# Substitutions in a minibinder against a THUMP domain-containing protein

The target was a THUMP domain-containing protein from Sulfolobaceae, possibly a single domain of it.

Target sequence: MEEPKLILTVKNNKNNKCIIEILNRLYLKDLNSKAEEIIKNVILVYTSLTPIMAYGLLISAPPSCLAKIYPVDLVIHSVKEREIIDKITEFLKKNIQFKTFYVDCYDRGIKINCREVEIGIGIGLRGFASVDYKNPEKVIVVNVIKDSTYMSVIKKGQEKVSVISLR

Starting minibinder sequence: SRELYKQKYRLLEKVLPTMQRLKRVEDASAANGGANQGEIRRLQARLARLQQQVKRVQDQIAAVEAAQ

Co-folded model of the target and the binder:
């Protein structure tokens, strides 16, 4: 099954203009890219590009509709808090590349206990990395959307288009 | 040139609804034992043709811009 490489939040997608502009960028490198507004103002991107390459392609000349871009490092086919915590901590323990972090959980179009997820991952990584809200090496972003969960490991602020945009 | 960028945009306006319809038919087919394979094939072929037209326009734009 094809899994998304990016989660995008957008200011609006009136008349599907945002998706068209996103495809305009993606098609420069991957003509088979797909984009879907899974819920209002949240778009999933499917592409043969890596998450980092897809992120770079959009952030270098972002459509004006984009608000945030999350490169997807892990897909979890569950929205249950315990399963999210367990799978994210298991994945990160095997692949940890940071000493300090914090967790941001967003439930989008669904309601879950995001505080439980944030705290649970923090506890689950004890002994491997330390929580630091002021100067984290990485932020673990958890996007819970409909029936699935998407994790991104990014630098603080990396998702914001207006901070990184050359516009 | 402006005409090539307009042409690219018009092609993308056709790509998106084709892509959306293909997803809907594929989802319905999966839920209904693989029904509508002919419609899926026709939509896949149409999408591929549109994407190749976009590629041609992109190549033309790149050629014009490299010459400037």
């Amino acid at each position: 099954m094809e899994e998304p490489k990016l989660i995008l939040t957008v200011k609006n997608n009136k008349n599907n203009k945002c998706i068209i502009e996103i495809l305009n960028r993606l098609y420069l490198k991957d003509l088979n890219s797909k984009a879907e507004e899974i819920i209002k103002n949240v778009i999933l991107v499917y592409t043969s590009l890596t998450p980092i390459m897809a992120y770079g392609l959009l952030i270098s000349a972002p459509p004006s509709c984009l608000a945030k871009i999350y490169p997807v490092d892990l897909v979890i086919h569950s929205v249950k808090e315990r399963e999210i915590i367990d799978k994210i901590t298991e994945f990160l323990k095997k692949n940890i590349q940071f000493k300090t972090f914090y967790v941001d959980c967003y439930d989008r179009g669904i309601k879950i206990n995001c505080r439980e997820v944030e705290i649970g991952i923090g506890i689950g990584l004890r002994g491997f990395a330390s929580v630091d809200y002021k100067n984290p090496e990485k932020v673990i972003v958890v996007n819970v959307i409909k029936d699935s969960t998407y994790m991104s490991v990014i630098k603080k602020g990396q998702e914001k288009v207006s901070v990184i945009s050359l516009r | 040139s402006r005409e090539l960028y307009k042409q690219k945009y018009r092609l993308l306006e056709k790509v998106l609804p084709t892509m959306q319809r293909l997803k809907r038919v594929e989802d319905a087919s999966a839920a209904n034992g693989g029904a509508n394979q002919g419609e899926i094939r026709r939509l896949q072929a149409r999408l591929a043709r549109l994407q190749q037209q976009v590629k041609r326009v992109q190549d033309q734009i790149a050629a014009v811009e490299a010459a400037q």

No affinity was measured for any design, and the structures and binding outcomes described here are all computed predictions.

## Gln51 to Leu and Lys55 to Val

With Gln51 changed to Leu and Lys55 to Val, the binder was predicted to form a far looser complex than the starting design. On the binder's second helix, Gln51 had rested against target Tyr27 and hydrogen-bonded to it and to the backbone of target Leu31, while Lys55 lay against Leu31. The variant could not be placed reliably on the target. Leucine cannot make side-chain hydrogen bonds and valine has less reach than lysine, so either substitution may have contributed.

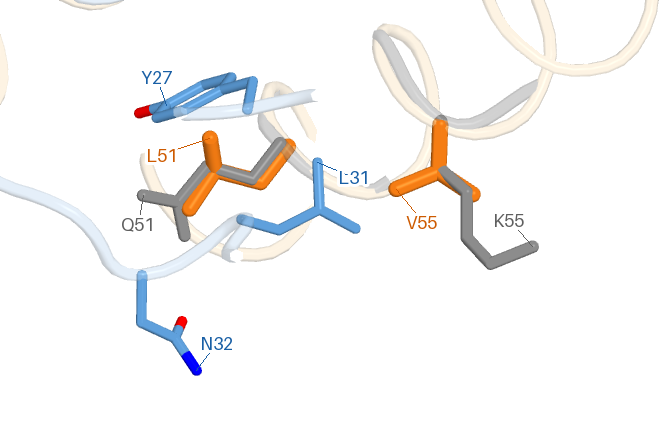
Gln51 to Leu and Lys55 to Val, overlaid on the earlier pose near target Tyr27, Leu31 and Asn32, with old side chains gray, new ones orange and target residues blue. In every panel, a dashed line is a polar contact in that particular model; some don't hold up in repeat predictions, and the text doesn't count them.

## Met19 to Leu and Gln51 to Trp

The variant combining Met19 to Leu with Gln51 to Trp showed greatly reduced predicted binding. Met19, on the binder's first helix, had touched target Leu23 and Lys34, but no dependable binding geometry remained. The shorter leucine may have fallen short of those residues, or the bulky tryptophan may have disrupted the polar contacts at position 51.

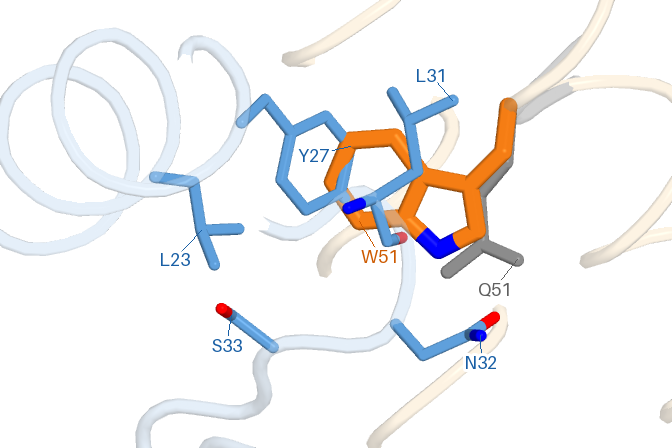
Gln51 to Trp, overlaid on the earlier pose near target Leu23, Tyr27 and Leu31.

## Gln58 to Ala

When Gln58 to Ala was tried, modelled binding dropped sharply. This second-helix glutamine had packed against target Tyr27 and hydrogen-bonded to its backbone. A methyl group offers no such bond and little surface, which probably explains why the binder's placement became uncertain.

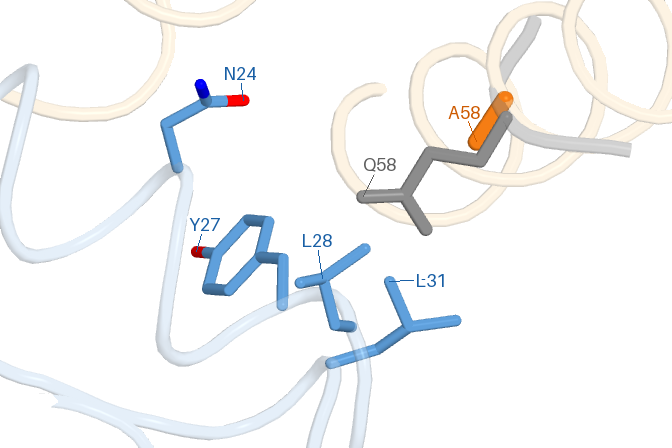
Gln58 to Ala beside target Asn24, Tyr27, Leu28 and Leu31.

## Lys8 to Ser

In brief, the prediction for Lys8 to Ser was far worse. Lys8 had reached from the first helix to form a hydrogen bond with target Asn24, and without it no convincing complex emerged. Serine can also form hydrogen bonds, but was presumably too short to span the gap.

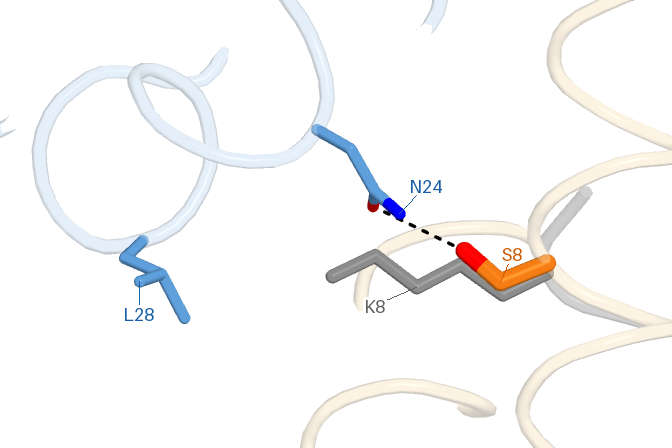
Lys8 to Ser beside target Asn24 and Leu28.

## Lys23 to Leu and Gln51 to Ile

The complex bearing Lys23 to Leu and Gln51 to Ile was expected to be much looser than that of the starting design. Binder Lys23 had lain against target Glu36, a natural partner for a positive charge. Both substitutions put hydrocarbon where polar groups had met the target, but the new contacts could not be established, nor the two effects separated.

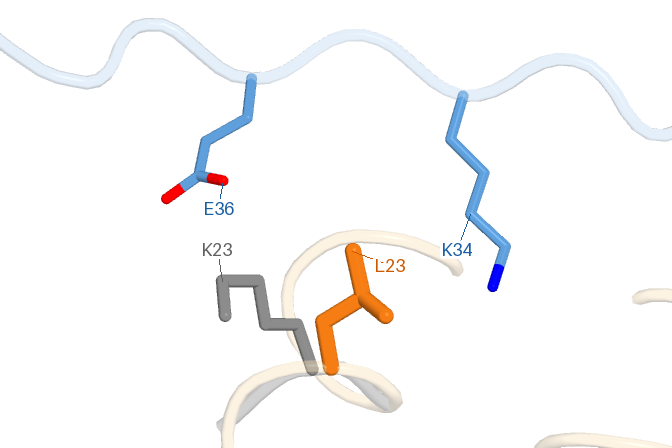
Lys23 to Leu, overlaid on the earlier pose near target Lys34 and Glu36.

## Gln58 to Phe

The Gln58 to Phe variant showed much weaker computed binding. The ring packed against target Tyr27 and Leu28, and binder Tyr9 gained packing and a hydrogen bond with target Glu21, but the bond to the Tyr27 backbone disappeared. Together with the alanine result, this suggested that hydrophobic bulk could not replace the glutamine's hydrogen bond.

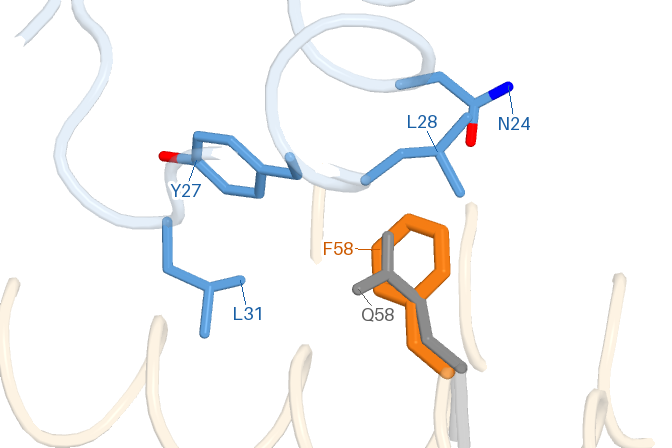
Gln58 to Phe beside target Asn24, Tyr27, Leu28 and Leu31.

## Pro17 to Lys and Gln44 to Glu

With Pro17 to Lys and Gln44 to Glu, modelled binding rose. Neither binder position made lasting contact with the target before or after, although binder Glu13 now met target Ile20 and binder Leu16 met target Leu23. Proline interrupts helical hydrogen bonding, so its removal may have settled the first helix, but a contribution from Glu44 on the second helix could not be excluded. Both substitutions were carried forward.

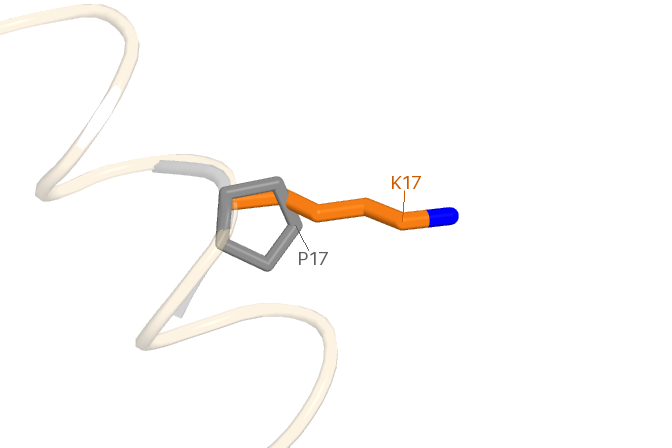
Pro17 to Lys, with no target residue near enough to be drawn.

## Leu12 to Ile and Asp27 to Glu

The computed verdict on Leu12 to Ile with Asp27 to Glu was far worse than for the best design so far. Leu12, on the first helix, had sat against target Ile20, Asn24 and Tyr27. Isoleucine kept these partners and added target Leu23, and binder Lys23 gained a salt bridge to target Glu36. However, binder Val15 lost target Tyr27, and binder Leu16 lost target Ile20 and Leu23. Binder position 27 had no persistent contact in either form. Isoleucine branches close to the backbone and may have disturbed its neighbours' packing, though this pair did not isolate it.

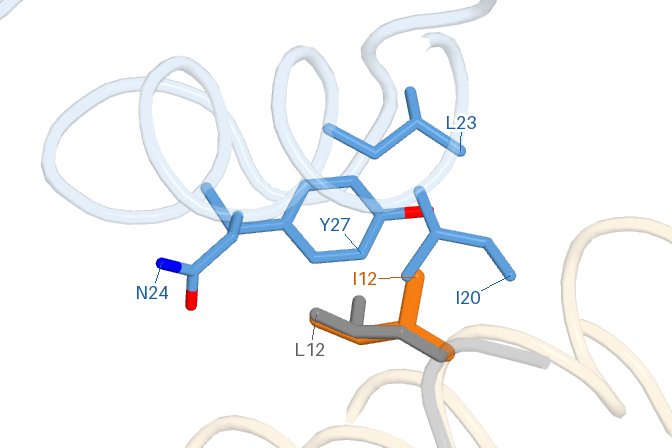
Leu12 to Ile among target Ile20, Leu23, Asn24 and Tyr27.

## Lys23 to Ala

The binder bearing Lys23 to Ala was predicted to form a far looser complex. In the best design so far, Lys23 only grazed target Glu36, yet its truncation left the binder without a well-defined position. So slight a contact did not explain the loss, although longer-range charge attraction may have mattered.

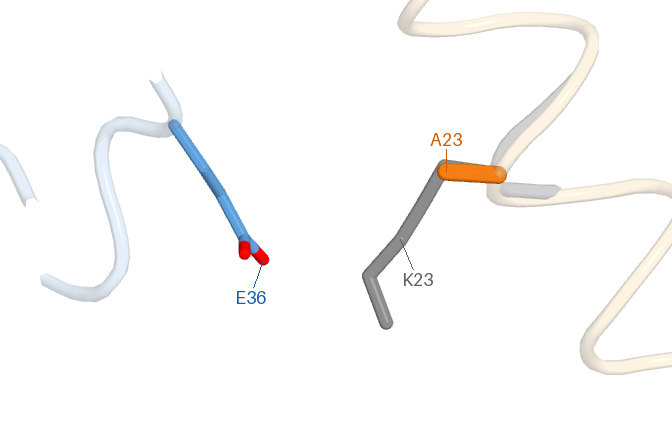
Lys23 to Ala, overlaid on the earlier pose near target Glu36.

## Gln51 to Lys

The Gln51 to Lys variant showed improved predicted binding. Lysine gave up the hydrogen bond to target Tyr27 but still packed there, kept the bond to the backbone of target Leu31, and added packing on Leu31 and a hydrogen bond to target Asn32. Elsewhere, binder Lys8 gained a bond to the backbone of target Asn24 and binder Gln58 reached target Leu28, while binder Leu16 lost target Leu23. Lysine plausibly suited the site because its hydrocarbon stem ends in a donor for backbone oxygen, a flexible combination that leucine, isoleucine and tryptophan lack. The substitution was retained.

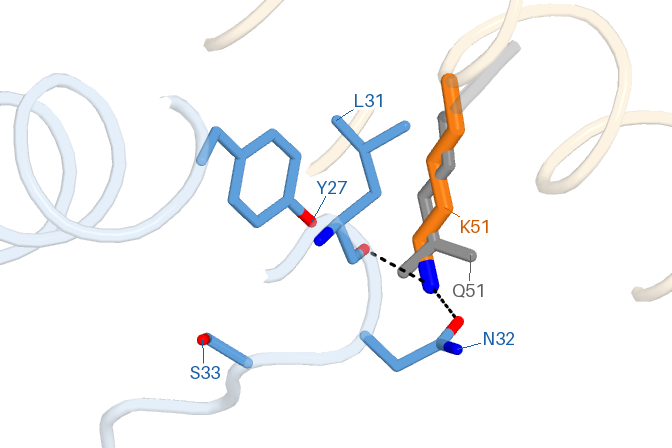
Gln51 to Lys beside target Tyr27, Leu31, Asn32 and Ser33.

## Leu12 to Ile

When Leu12 to Ile was tried alone, modelled binding fell. Isoleucine again added target Leu23, and binder Val54 gained target Leu31, but binder Leu16, Met19 and Lys51 lost their packing on target Ile20, Lys34 and Tyr27, respectively. The repeated separation of Leu16 from Ile20 suggested that side-chain shape at position 12 affected how the surrounding helix was seated.

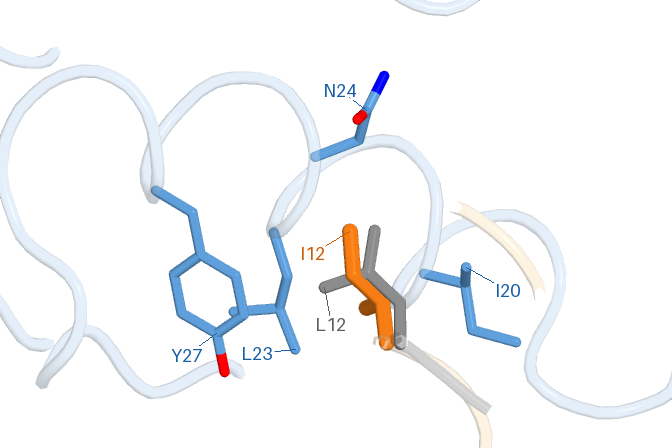
Leu12 to Ile among target Ile20, Leu23, Asn24 and Tyr27.

## Leu12 to Tyr

Put simply, Leu12 to Tyr was predicted to be far worse. Leucine had fitted against target Ile20, Asn24 and Tyr27, whereas tyrosine yielded no trustworthy arrangement. The space was probably too confined for a large ring with a polar tip.

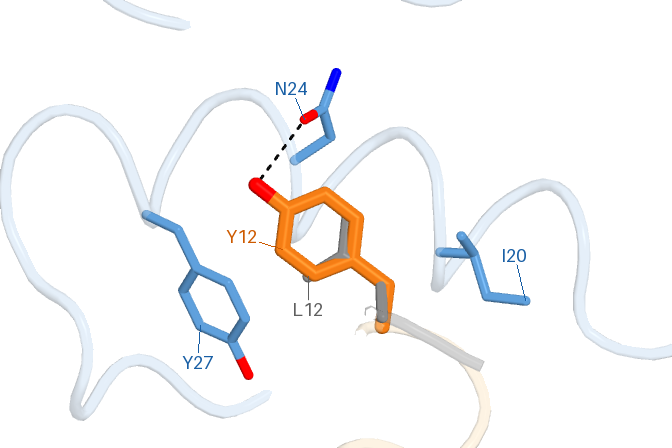
Leu12 to Tyr beside target Ile20, Asn24 and Tyr27.

## Tyr9 to Trp and Lys51 to Gln

The complex carrying Tyr9 to Trp and Lys51 to Gln was expected to be about as tight as that of the best design so far. On the first helix, Tyr9 had touched target Ile20, and tryptophan extended this contact to target Lys17 and Glu21. Gln51 recovered its bond to target Tyr27 but lacked lysine's bond to target Asn32. Binder Leu16 and Met19 gained target Leu23, while binder Val15 lost Tyr27. Since glutamine had earlier been less favorable than lysine, the broader ring may have offset the reversion. Neither substitution was kept.

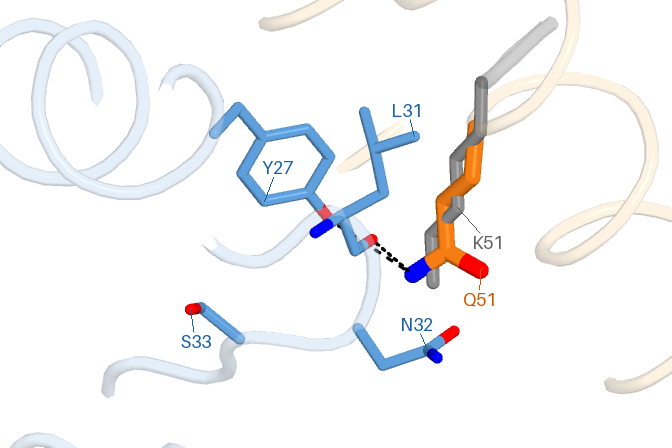
Lys51 to Gln beside target Tyr27, Leu31, Asn32 and Ser33.

## Tyr9 to Asp and Lys51 to Gln

The variant pairing Tyr9 to Asp with Lys51 to Gln showed greatly reduced computed binding. Aspartate lost target Ile20 and only brushed target Asn24, while Gln51 resumed its original contacts and binder Met19 gained target Leu23. This variant differed from the preceding one only at position 9, so aspartate was much less suitable there than tryptophan, probably because a short, charged side chain covers the hydrophobic Ile20 poorly.

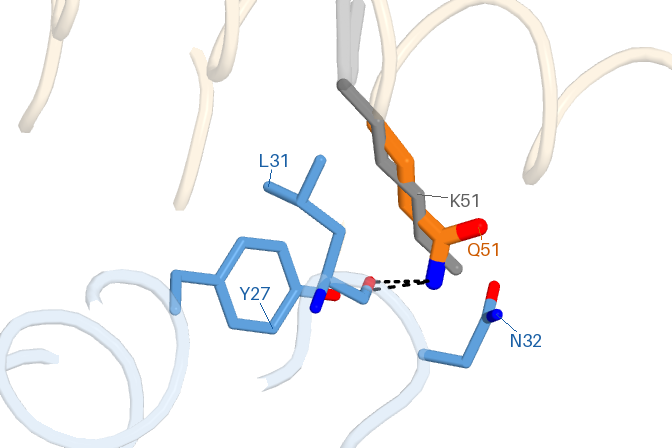
Lys51 to Gln beside target Tyr27, Leu31 and Asn32.

## Gln20 to Glu and Gln58 to His

With Gln20 to Glu and Gln58 to His, modelled binding dropped steeply. Binder Gln20 had made marginal contact with target Asn16, while Gln58 had bonded to the backbone of target Tyr27 and packed against Tyr27 and Leu28. The variant's binding mode was unresolved. Histidine may not have reproduced the glutamine's bonding geometry, although the new charge at position 20 could also have contributed.

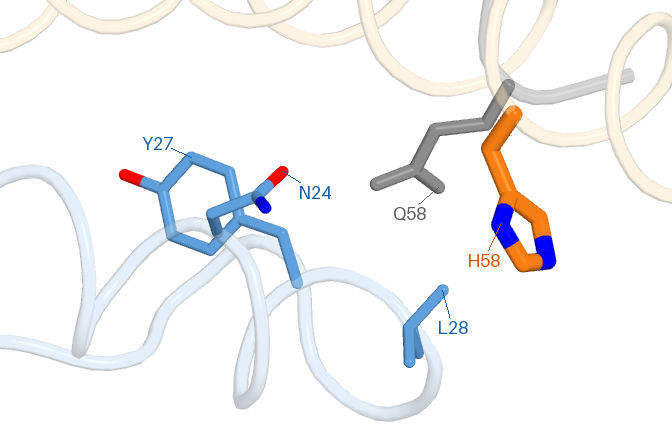
Gln58 to His beside target Asn24, Tyr27 and Leu28.

## Val15 to Ile and Asp27 to Glu

In a word, the prediction for Val15 to Ile with Asp27 to Glu was better. On the first helix, Ile15 packed against target Tyr27 as valine had, while binder Glu27 formed no stable contact. Binder Gln20 gained a hydrogen bond to target Asn16 and binder Lys23 a salt bridge to target Glu36, although binder Met19 lost target Lys34. The larger isoleucine may have fitted the ring more closely, but the salt bridge appeared in both variants containing Glu27, so an indirect effect was also possible. Both substitutions were kept.

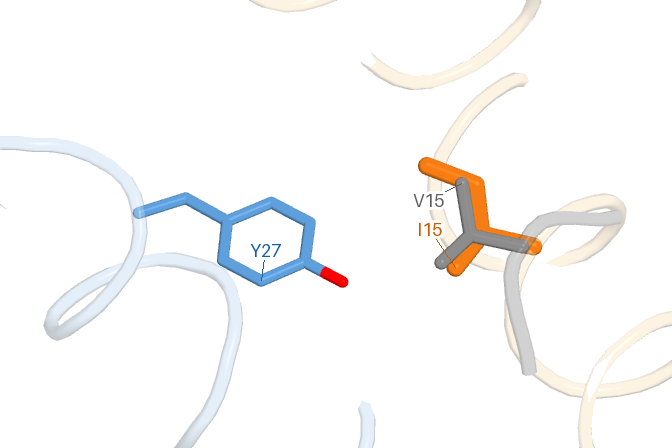
Val15 to Ile beside target Tyr27.

## Leu12 to Ala and Lys23 to Leu

The binder bearing Leu12 to Ala and Lys23 to Leu was predicted to form a much looser complex than the best design so far. No reliable orientation was found. Alanine removed most of the side chain that had met target Ile20, Asn24 and Tyr27, and leucine could not maintain the salt bridge to target Glu36. Either loss might have been sufficient.

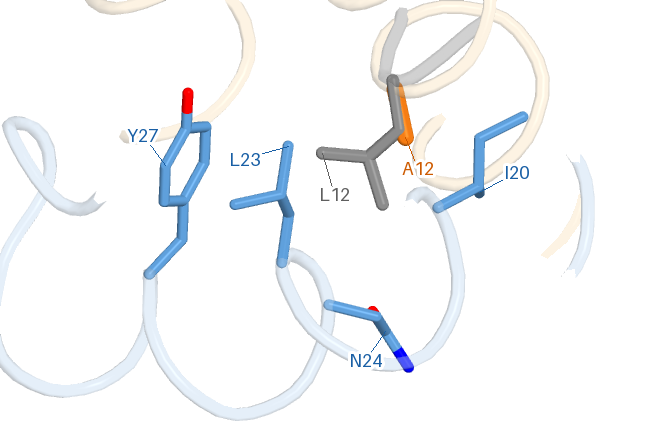
Leu12 to Ala, overlaid on the earlier pose near target Ile20, Leu23, Asn24 and Tyr27.

## The resulting design and the target's preferences

The best design overall carried Val15 to Ile, Pro17 to Lys, Asp27 to Glu, Gln44 to Glu and Gln51 to Lys. Its interface was modelled with confidence, and its predicted binding was far better than that of the starting design.

Final sequence: SRELYKQKYRLLEKILKTMQRLKRVEEASAANGGANQGEIRRLEARLARLKQQVKRVQDQIAAVEAAQ

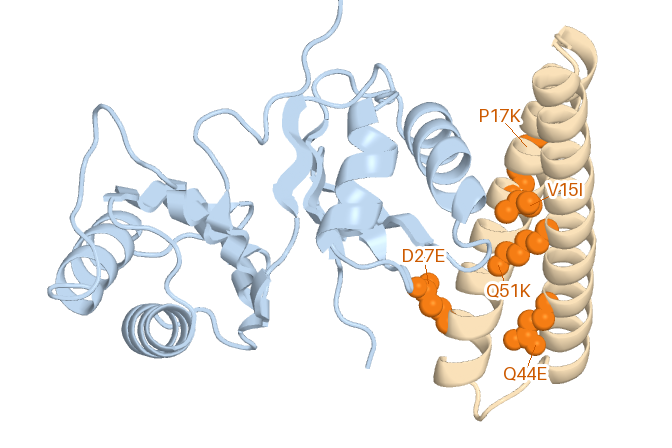
The whole final complex, with the target pale blue, the binder pale orange and side chains that differ from the start as orange spheres.

The predictions favored a binder that covered target Ile20 and Tyr27 with closely fitting hydrophobic side chains: leucine at position 12, an aromatic ring at 9, isoleucine at 15 and leucine at 16, which was never varied. Around these, they favored long polar side chains, with Lys8 bonding to target Asn24, Lys23 pairing with target Glu36, and Lys51 and Gln58 reaching the backbones of target Leu31 and Tyr27, respectively. Ile15 was favored only in combination with Glu27, and Lys17 with Glu44, a pair suggesting that positions outside the interface also mattered.

The predictions argued against shortening binder residues 8, 23 or 58, placing aspartate at 9 or phenylalanine at 58, and exchanging Leu12 for isoleucine or tyrosine. Hydrophobic residues at 51 also fared poorly, though they were tested only alongside other substitutions. Added packing appeared to be a poor trade when it cost a hydrogen bond to the target's backbone or pulled Leu16 away from target Ile20.